Student: The target is a bacterial FeS cluster biogenesis domain-containing protein.

Target sequence: MSQPIDIRPRGITLTELAQEELKNLIDIEKQKRGCSQLYLRLGVQSGGCSGFTYEMELDTVRSSDDWHKDFDGVEVVIDQESFRLLNGSEVDYIDNGLSGSGLKINNPNASRSCGCGNSFS

Starting nanobody: QVQLQESGGGLVQPGGSLRLSCAASGFTSAYYRLSWVRQAPGEGREWVSSIILYRNKLYYADSVKGRFTIARDNVKNTLYLLMDSLKSDDTAVYYCARLNVLGGGQYSWGQGTQVTVSS

Structure prediction before any mutation:
């Protein structure tokens, strides 16, 4: 019997621009807070215009159960529940001037996104 | 959300100087962009200057470069706009604005302070 090839995504990715912006941001914030370790925590919460909301924050703590990966000095952590919804996502950096700019999650698992890109279903 | 409070506006003659201040209540982290934006009567908002803290860079619109200086006092959590060589075209309401690059990319705005440059 042939074994199926596992093509499921194995985590999230950062674009080069997102990685550069996050590296600078995290390095400066570590110095400002005086901490040796600072993670980018990605998460998903119920709410928003499409039923779920993305969350991003800087966190000094991780659980042994978190999904984690180091992107050359940008350490990303995601709790197990959020990871099931975020697996395969890409984090990008978008700059639209006064209309807004910042980090954005492109989630291939979402069937509908809010216009701001901060919620999905 | 954090409350932004501008001050320092007023009436000045052409060639004069003003310093605008923006007090930010609460903690200000390196992942914020801090900006000054102005709006003349009957006009849209015009970006003036920004500090991007995590890039260690200051930015200016061409119309104010060399005359305006953006600065931050980390101890007082205050953003400044030092305006020199003012012209009548600088007459506007000046807003302080803050962007959390981790928070969906929307600006938070202050209430504005009026600057009037009149001969």
């Amino acid at each position: 019997m042939s074994q199926p090839i596992d093509i499921r995504p194995r985590g999230i990715t950062l674009t080069e621009l997102a990685q550069e912006e996050l590296k600078n941001l995290i390095d400066i914030e570590k110095q400002k807070r005086g901490c040796s370790q600072l993670y980018l925590r990605l998460g998903v919460q119920s709410g928003g215009c499409s039923g779920f909301t993305y969350e991003m924050e800087l966190d000094t703590v991780r659980s042994s159960d978190d999904w984690h990966k180091d992107f050359d000095g940008v350490e990303v952590v995601i709790d197990q529940e959020s990871f099931r919804l975020l697996n395969g996502s890409e984090v990008d950096y978008i700059d639209n001037g006064l209309s807004g700019s910042g980090l954005k999650i492109n989630n291939p698992n979402a069937s509908r996104s809010c216009g701001c890109g901060n919620s999905f279903s | 959300q954090v409350q932004l409070q501008e001050s320092g506006g007023g009436l000045v003659q052409p060639g004069g100087s003003l310093r605008l201040s923006c007090a930010a209540s609460g903690f200000t982290s390196a992942y914020y962009r801090l900006s000054w934006v102005r709006q003349a009567p009957g006009e849209g908002r015009e970006w003036v200057s920004s500090i991007i803290l995590y890039r260690n860079k200051l930015y200016y619109a061409d119309s104010v470069k060399g005359r305006f200086t953006i600065a931050r006092d980390n101890v007082k959590n205050t953003l400044y706009l030092l305006m020199d060589s003012l012209k009548s075209d600088d007459t506007a309401v000046y807003y302080c604005a803050r962007l959390n690059v981790l928070g969906g990319g929307q600006y938070s705005w202050g209430q504005g302070t009026q600057v009037t440059v009149s001969s």

Tutor: All structures and binding effects discussed here come from computational prediction, not laboratory measurement.

Student: Numbering each chain sequentially, what comes of changing the binder's A to Y at position 30, L to F at position 53 and R to P at position 55?

Tutor: A30 contacts target I28 and E29, L53 grazes target I28, and R55 forms a salt bridge with target E21. The variant is a poorer predicted binder than the start, which remains our reference, the best design so far. Its pose is uncertain, but proline cannot keep that bridge.

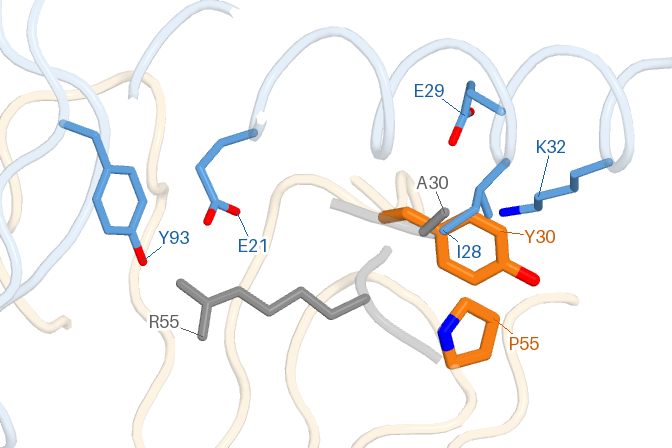
Binder A to Y at position 30 and R to P at position 55 near target E21, I28 and E29, with old side chains gray, new ones orange and target residues blue. Dashes in these pictures mark polar contacts in a single prediction; the text goes by what most predictions agree on, which may be fewer bonds.

Student: And Y to F at position 54?

Tutor: Y54 lies against a target helix and hydrogen bonds to target E21 and Y93. Phenylalanine gives a poorer predicted binder, with no reliable pose. Only the hydroxyl is removed, so its hydrogen bonds probably matter.

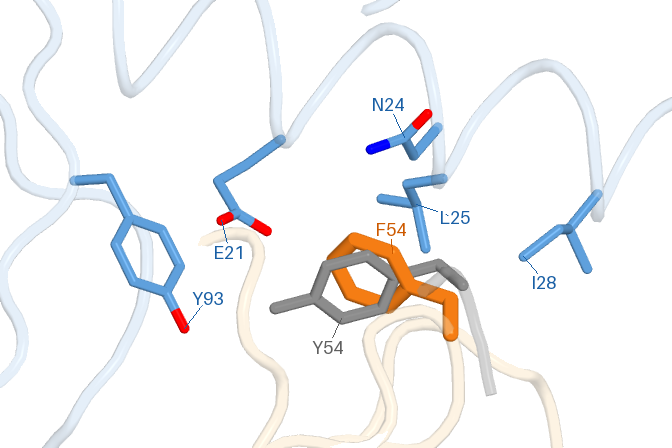
Y to F at position 54, near target E21 and Y93.

Student: What about A to P at position 30, Y to Q at position 54 and L to F at position 102?

Tutor: A30 and Y54 touch that same helix, while L102 rests on target L25 and L58. This is a poorer predicted binder. Without a dependable structure, no single mutation can be blamed.

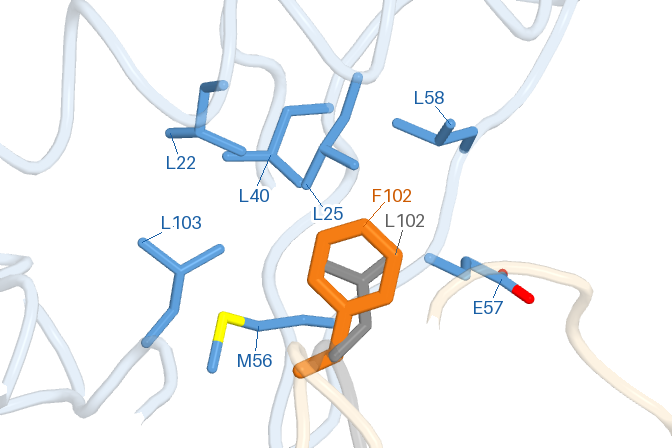
L to F at position 102, near target L25 and L58.

Student: S to G at position 29, L to N at position 99 and V to Y at position 101?

Tutor: S29 hydrogen bonds to target E29, L99 touches target S101, and V101 pairs backbones with target L103. The result is a poorer predicted binder. Its placement is unclear, though the strand pairing may suffer.

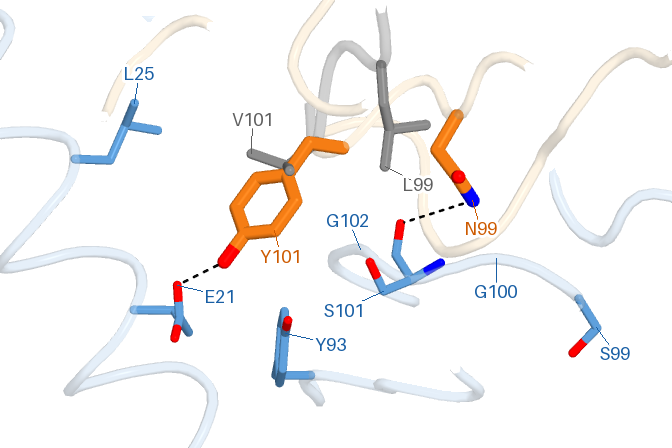
V to Y at position 101 and L to N at position 99, near target S101 and G102.

Student: How does L to Y at position 102 fare alone?

Tutor: Replacing the leucine against target L25 and L58 makes a far poorer predicted binder. No trustworthy pose emerges, but this hydrophobic patch probably suits a large, polar-tipped ring badly.

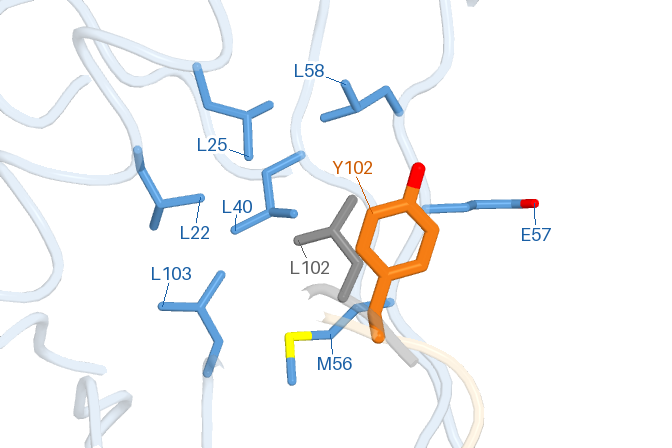
L to Y at position 102, overlaid on the reference pose near target L25 and L58.

Student: F to L at position 27, L to I at position 99 and G to R at position 105?

Tutor: F27 brushes target E29, and L99 and G105 meet target S101, the glycine through a backbone hydrogen bond. It is a poorer predicted binder, too uncertainly placed to show why.

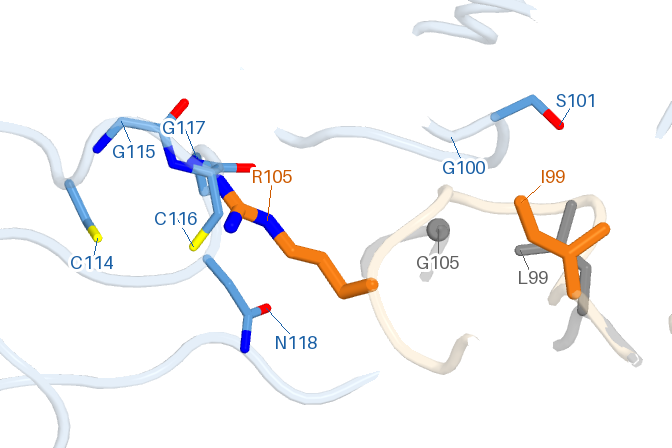
G to R at position 105 and L to I at position 99, overlaid on the reference pose near target S101.

Student: R to E at position 33, Y to F at position 54 and N to T at position 100?

Tutor: R33 forms a salt bridge with target D95, Y54 bonds to target E21 and Y93, and N100 has no stable contact. Together they give a far poorer predicted binder. The geometry is unresolved, but repulsion from target D95 could compound the hydroxyl's loss.

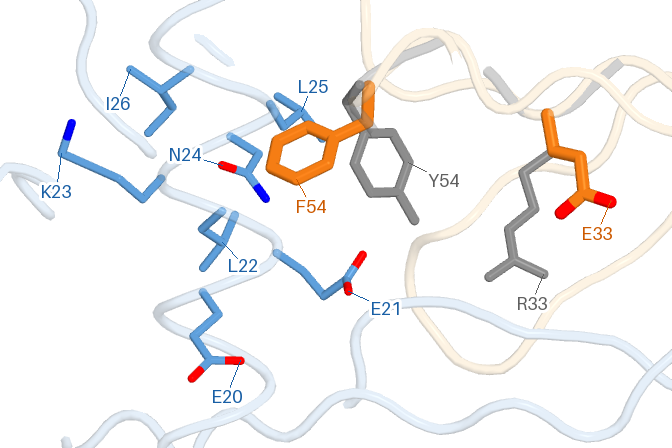
Y to F at position 54 and R to E at position 33, overlaid on the reference pose near target E21 and L25.

Student: What does G to P at position 104 do?

Tutor: G104 has no lasting target contact. The variant is a better predicted binder and becomes the reference. P104 rests against target N118, and binder G103 gains a backbone hydrogen bond with target L103. Proline may also stiffen CDR3 in a suitable shape.

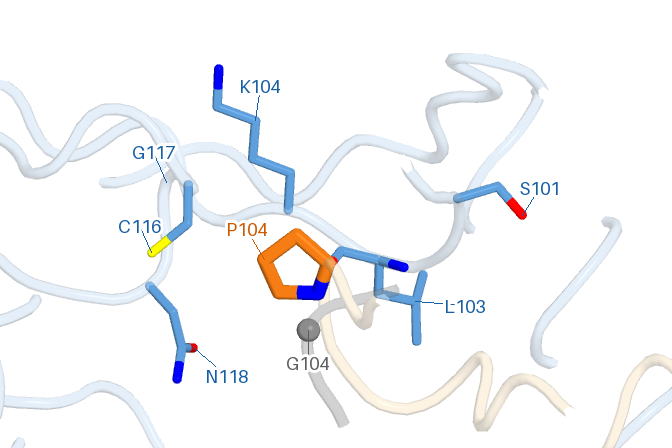
G to P at position 104, near target L103 and N118.

Student: A to R at position 30, L to I at position 53 and L to F at position 99?

Tutor: A30 and, faintly, L53 touch target I28, while L99 meets target S101. This one is a far poorer predicted binder. Crowding is conceivable, but no credible pose confirms it.

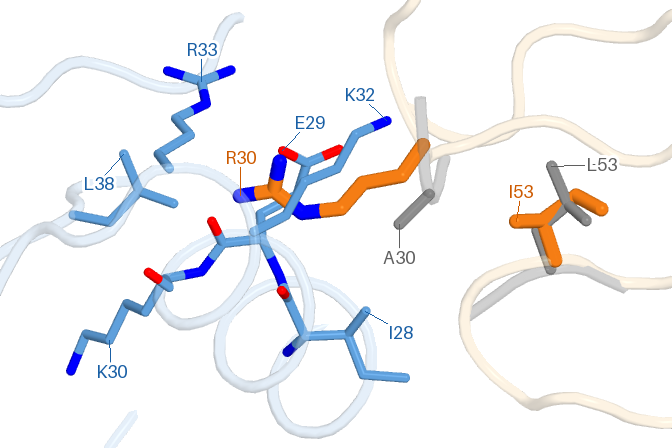
A to R at position 30 and L to I at position 53, overlaid on the reference pose near target I28 and E29.

Student: And R to Y at position 33 alone?

Tutor: Besides its salt bridge, R33 hydrogen bonds to target Y93 and S101. Tyrosine makes a far poorer predicted binder, with no settled pose. A rigid ring may fit this polar site less well than a flexible chain.

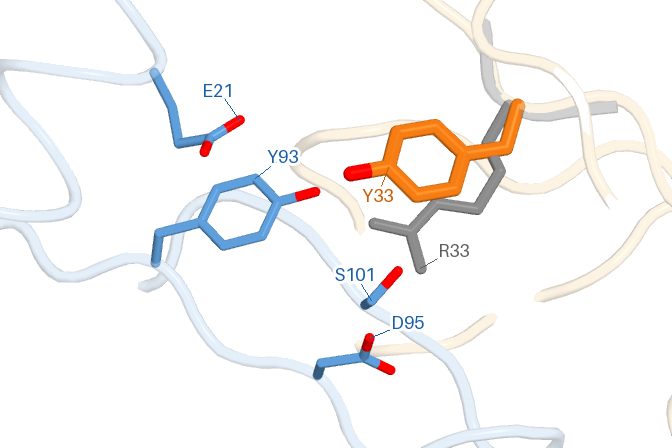
R to Y at position 33, overlaid on the reference pose near target Y93 and D95.

Student: A to Y at position 30, V to M at position 101 and Y to Q at position 107?

Tutor: A30 sits on the target helix, V101 pairs with target L103, and Y107 leans on target L98. The combination is a far poorer predicted binder, and its uncertain structure leaves the cause open.

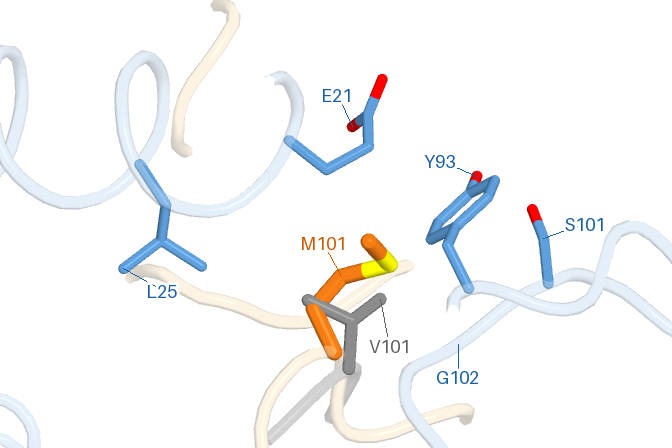
V to M at position 101, near target Y93 and G102.

Student: A to D at position 30, R to K at position 33 and P to A at position 104?

Tutor: Their target partners include E29, D95 and N118, respectively. We get a poorer predicted binder without a clear pose. Putting an acid beside target E29 or losing proline's rigidity might contribute.

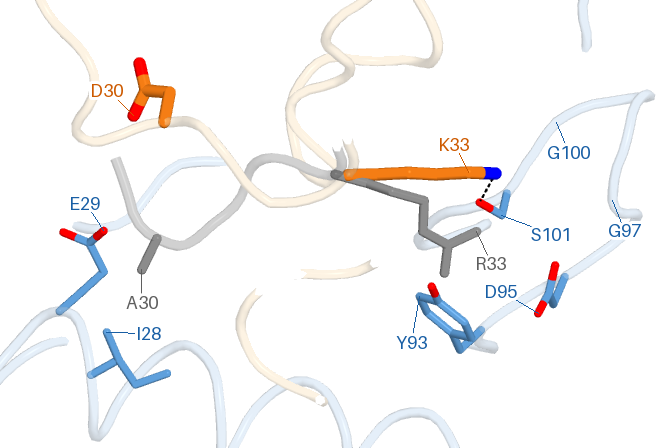
R to K at position 33 and A to D at position 30, near target E29 and D95.

Student: T to I at position 28, Y to E at position 31 and R to Q at position 33?

Tutor: T28's backbone bonds to target K32, Y31 covers target L25 and L58, and R33 engages target Y93, D95 and S101. This is a far better predicted binder, and all three mutations enter the reference. I28 only skims target K32, E31 touches target L25 but nears the like-charged E29, and Q33 bonds to target Y93. Binder L102 gains target M56, while binder G103 loses its backbone bond. These contacts do not readily explain so large a gain.

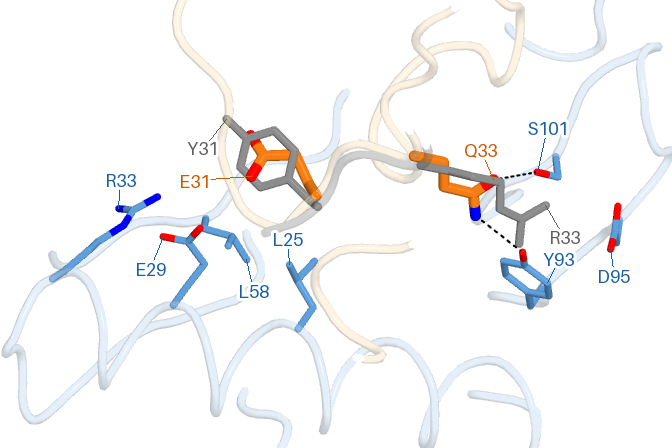
Y to E at position 31 and R to Q at position 33, near target L25, E29 and Y93.

Student: E to L at position 31, Y to F at position 54 and G to L at position 103?

Tutor: E31 touches target L25, Y54 bonds to target E21, and G103 grazes target L103. The variant is a far poorer predicted binder. The pose shifts, and although L31 reaches target L58, F54 cannot hydrogen bond to target E21. The missing hydroxyl is again a suspect.

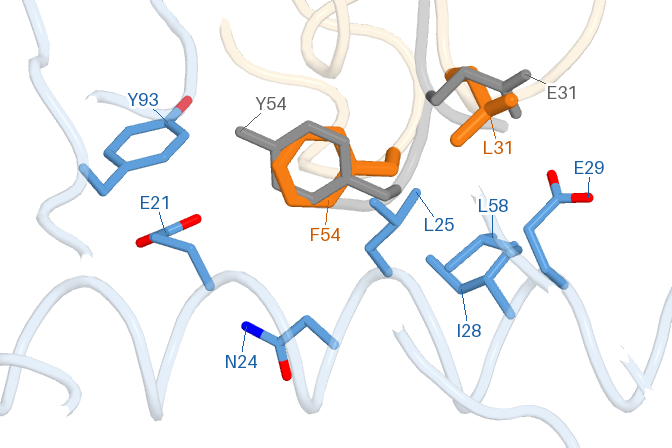
Y to F at position 54 and E to L at position 31, near target E21, L25 and L58.

Student: S to H at position 29, A to W at position 30 and G to Q at position 105?

Tutor: S29 and A30 lie by target E29, and G105 pairs with target S101. It is neither a better nor a poorer predicted binder, so the reference stands. W30 spreads over target I28, E29 and K32, and Q105 keeps the pairing while adding contacts along that strand. More contact need not improve a prediction.

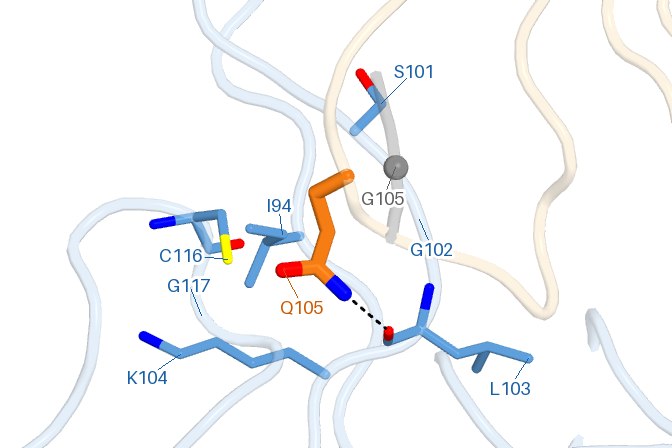
G to Q at position 105, near target I94, S101 and L103.

Student: A to K at position 30, Y to F at position 54 and P to T at position 104?

Tutor: These contact target E29, E21 and N118, respectively, among others. A far poorer predicted binder results. It lacks a convincing pose, but removes both a hydroxyl and a proline that earlier single mutations favor.

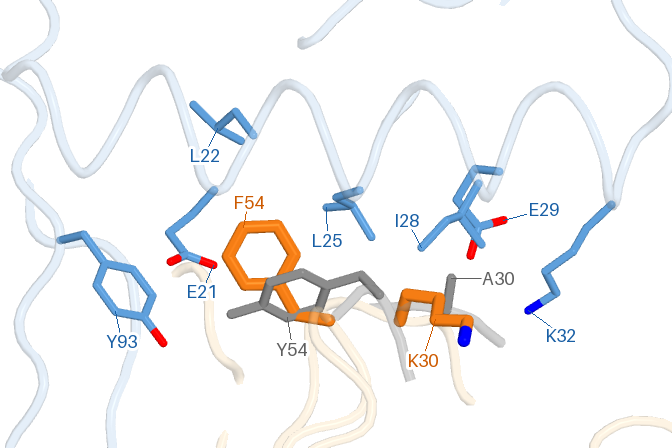
Y to F at position 54 and A to K at position 30, near target E21 and E29.

Student: I to L at position 52, Q to E at position 106 and Y to F at position 107?

Tutor: I52 has no consistent contact, Q106 brushes target C116, and Y107 rests on target L98. This better predicted binder becomes the reference. The new side chains hardly touch the target, but binder Q33 trades target Y93 for backbone at target G97 and L98, so the benefit may be indirect.

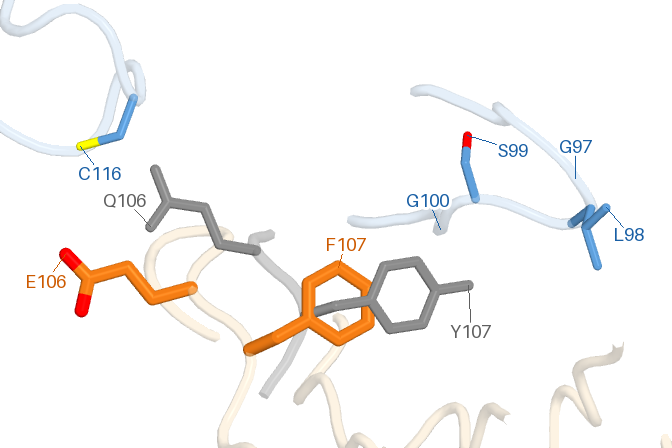
Y to F at position 107 and Q to E at position 106, near target L98 and C116.

Student: And F to E at position 107?

Tutor: F107 lightly touches target S99 and G100. Glutamate gives a comparable predicted binder and is not kept. E107 makes no steady contact, suggesting the ring contributes little here.

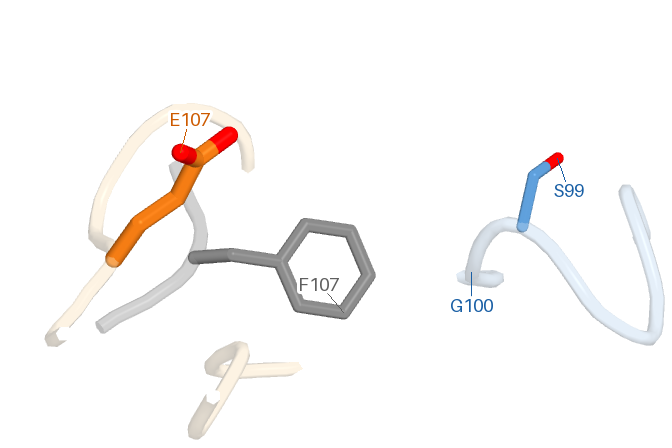
F to E at position 107, near target S99 and G100.

Student: Q to Y at position 33, L to I at position 52 and P to G at position 104?

Tutor: Q33 bonds to the backbone of target G97, L98 and S101, L52 grazes target Y93, and P104 meets target N118. This is a far poorer predicted binder. Y33 merely leans on target S101, G104 loses target N118, and binder S50 loses target L98. Lost hydrogen bonds and a looser loop may both count.

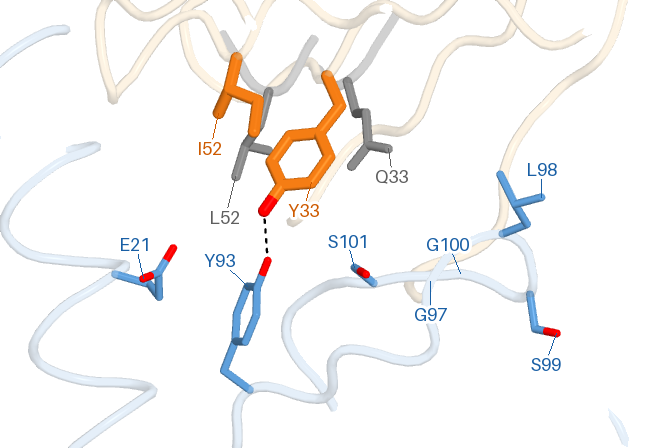
Q to Y at position 33 and L to I at position 52, near target Y93, L98 and S101.

Student: Which design is best overall, and what does this target want?

Tutor: The reference carrying I28, E31, Q33, L52, P104, E106 and F107 is best, a far better predicted binder than the start.

Its sequence: QVQLQESGGGLVQPGGSLRLSCAASGFISAEYQLSWVRQAPGEGREWVSSILLYRNKLYYADSVKGRFTIARDNVKNTLYLLMDSLKSDDTAVYYCARLNVLGPGEFSWGQGTQVTVSS

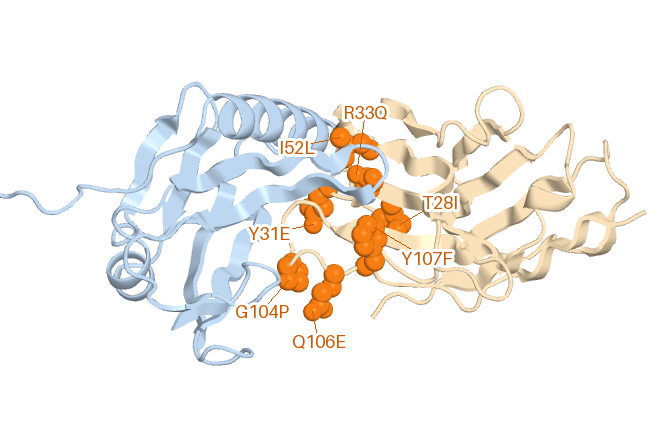
The final complex, with the target pale blue, the binder pale orange and side chains that differ from the start as orange spheres.

Tutor: Against the target helix, the predictions favor binder Y54, whose hydroxyl bonds to target E21 and Y93, beside a positive R55 facing target E20 and E21. In CDR3 they favor an aliphatic L102 on target L25, M56 and L58, backbone pairing between V101 and target L103, and a rigid P104 by target N118. At binder position 33, glutamine's neutral amide suits the target backbone, although its benefit is never isolated. They argue against removing the hydroxyl at position 54, placing tyrosine at position 33 or 102, or giving up the proline at position 104.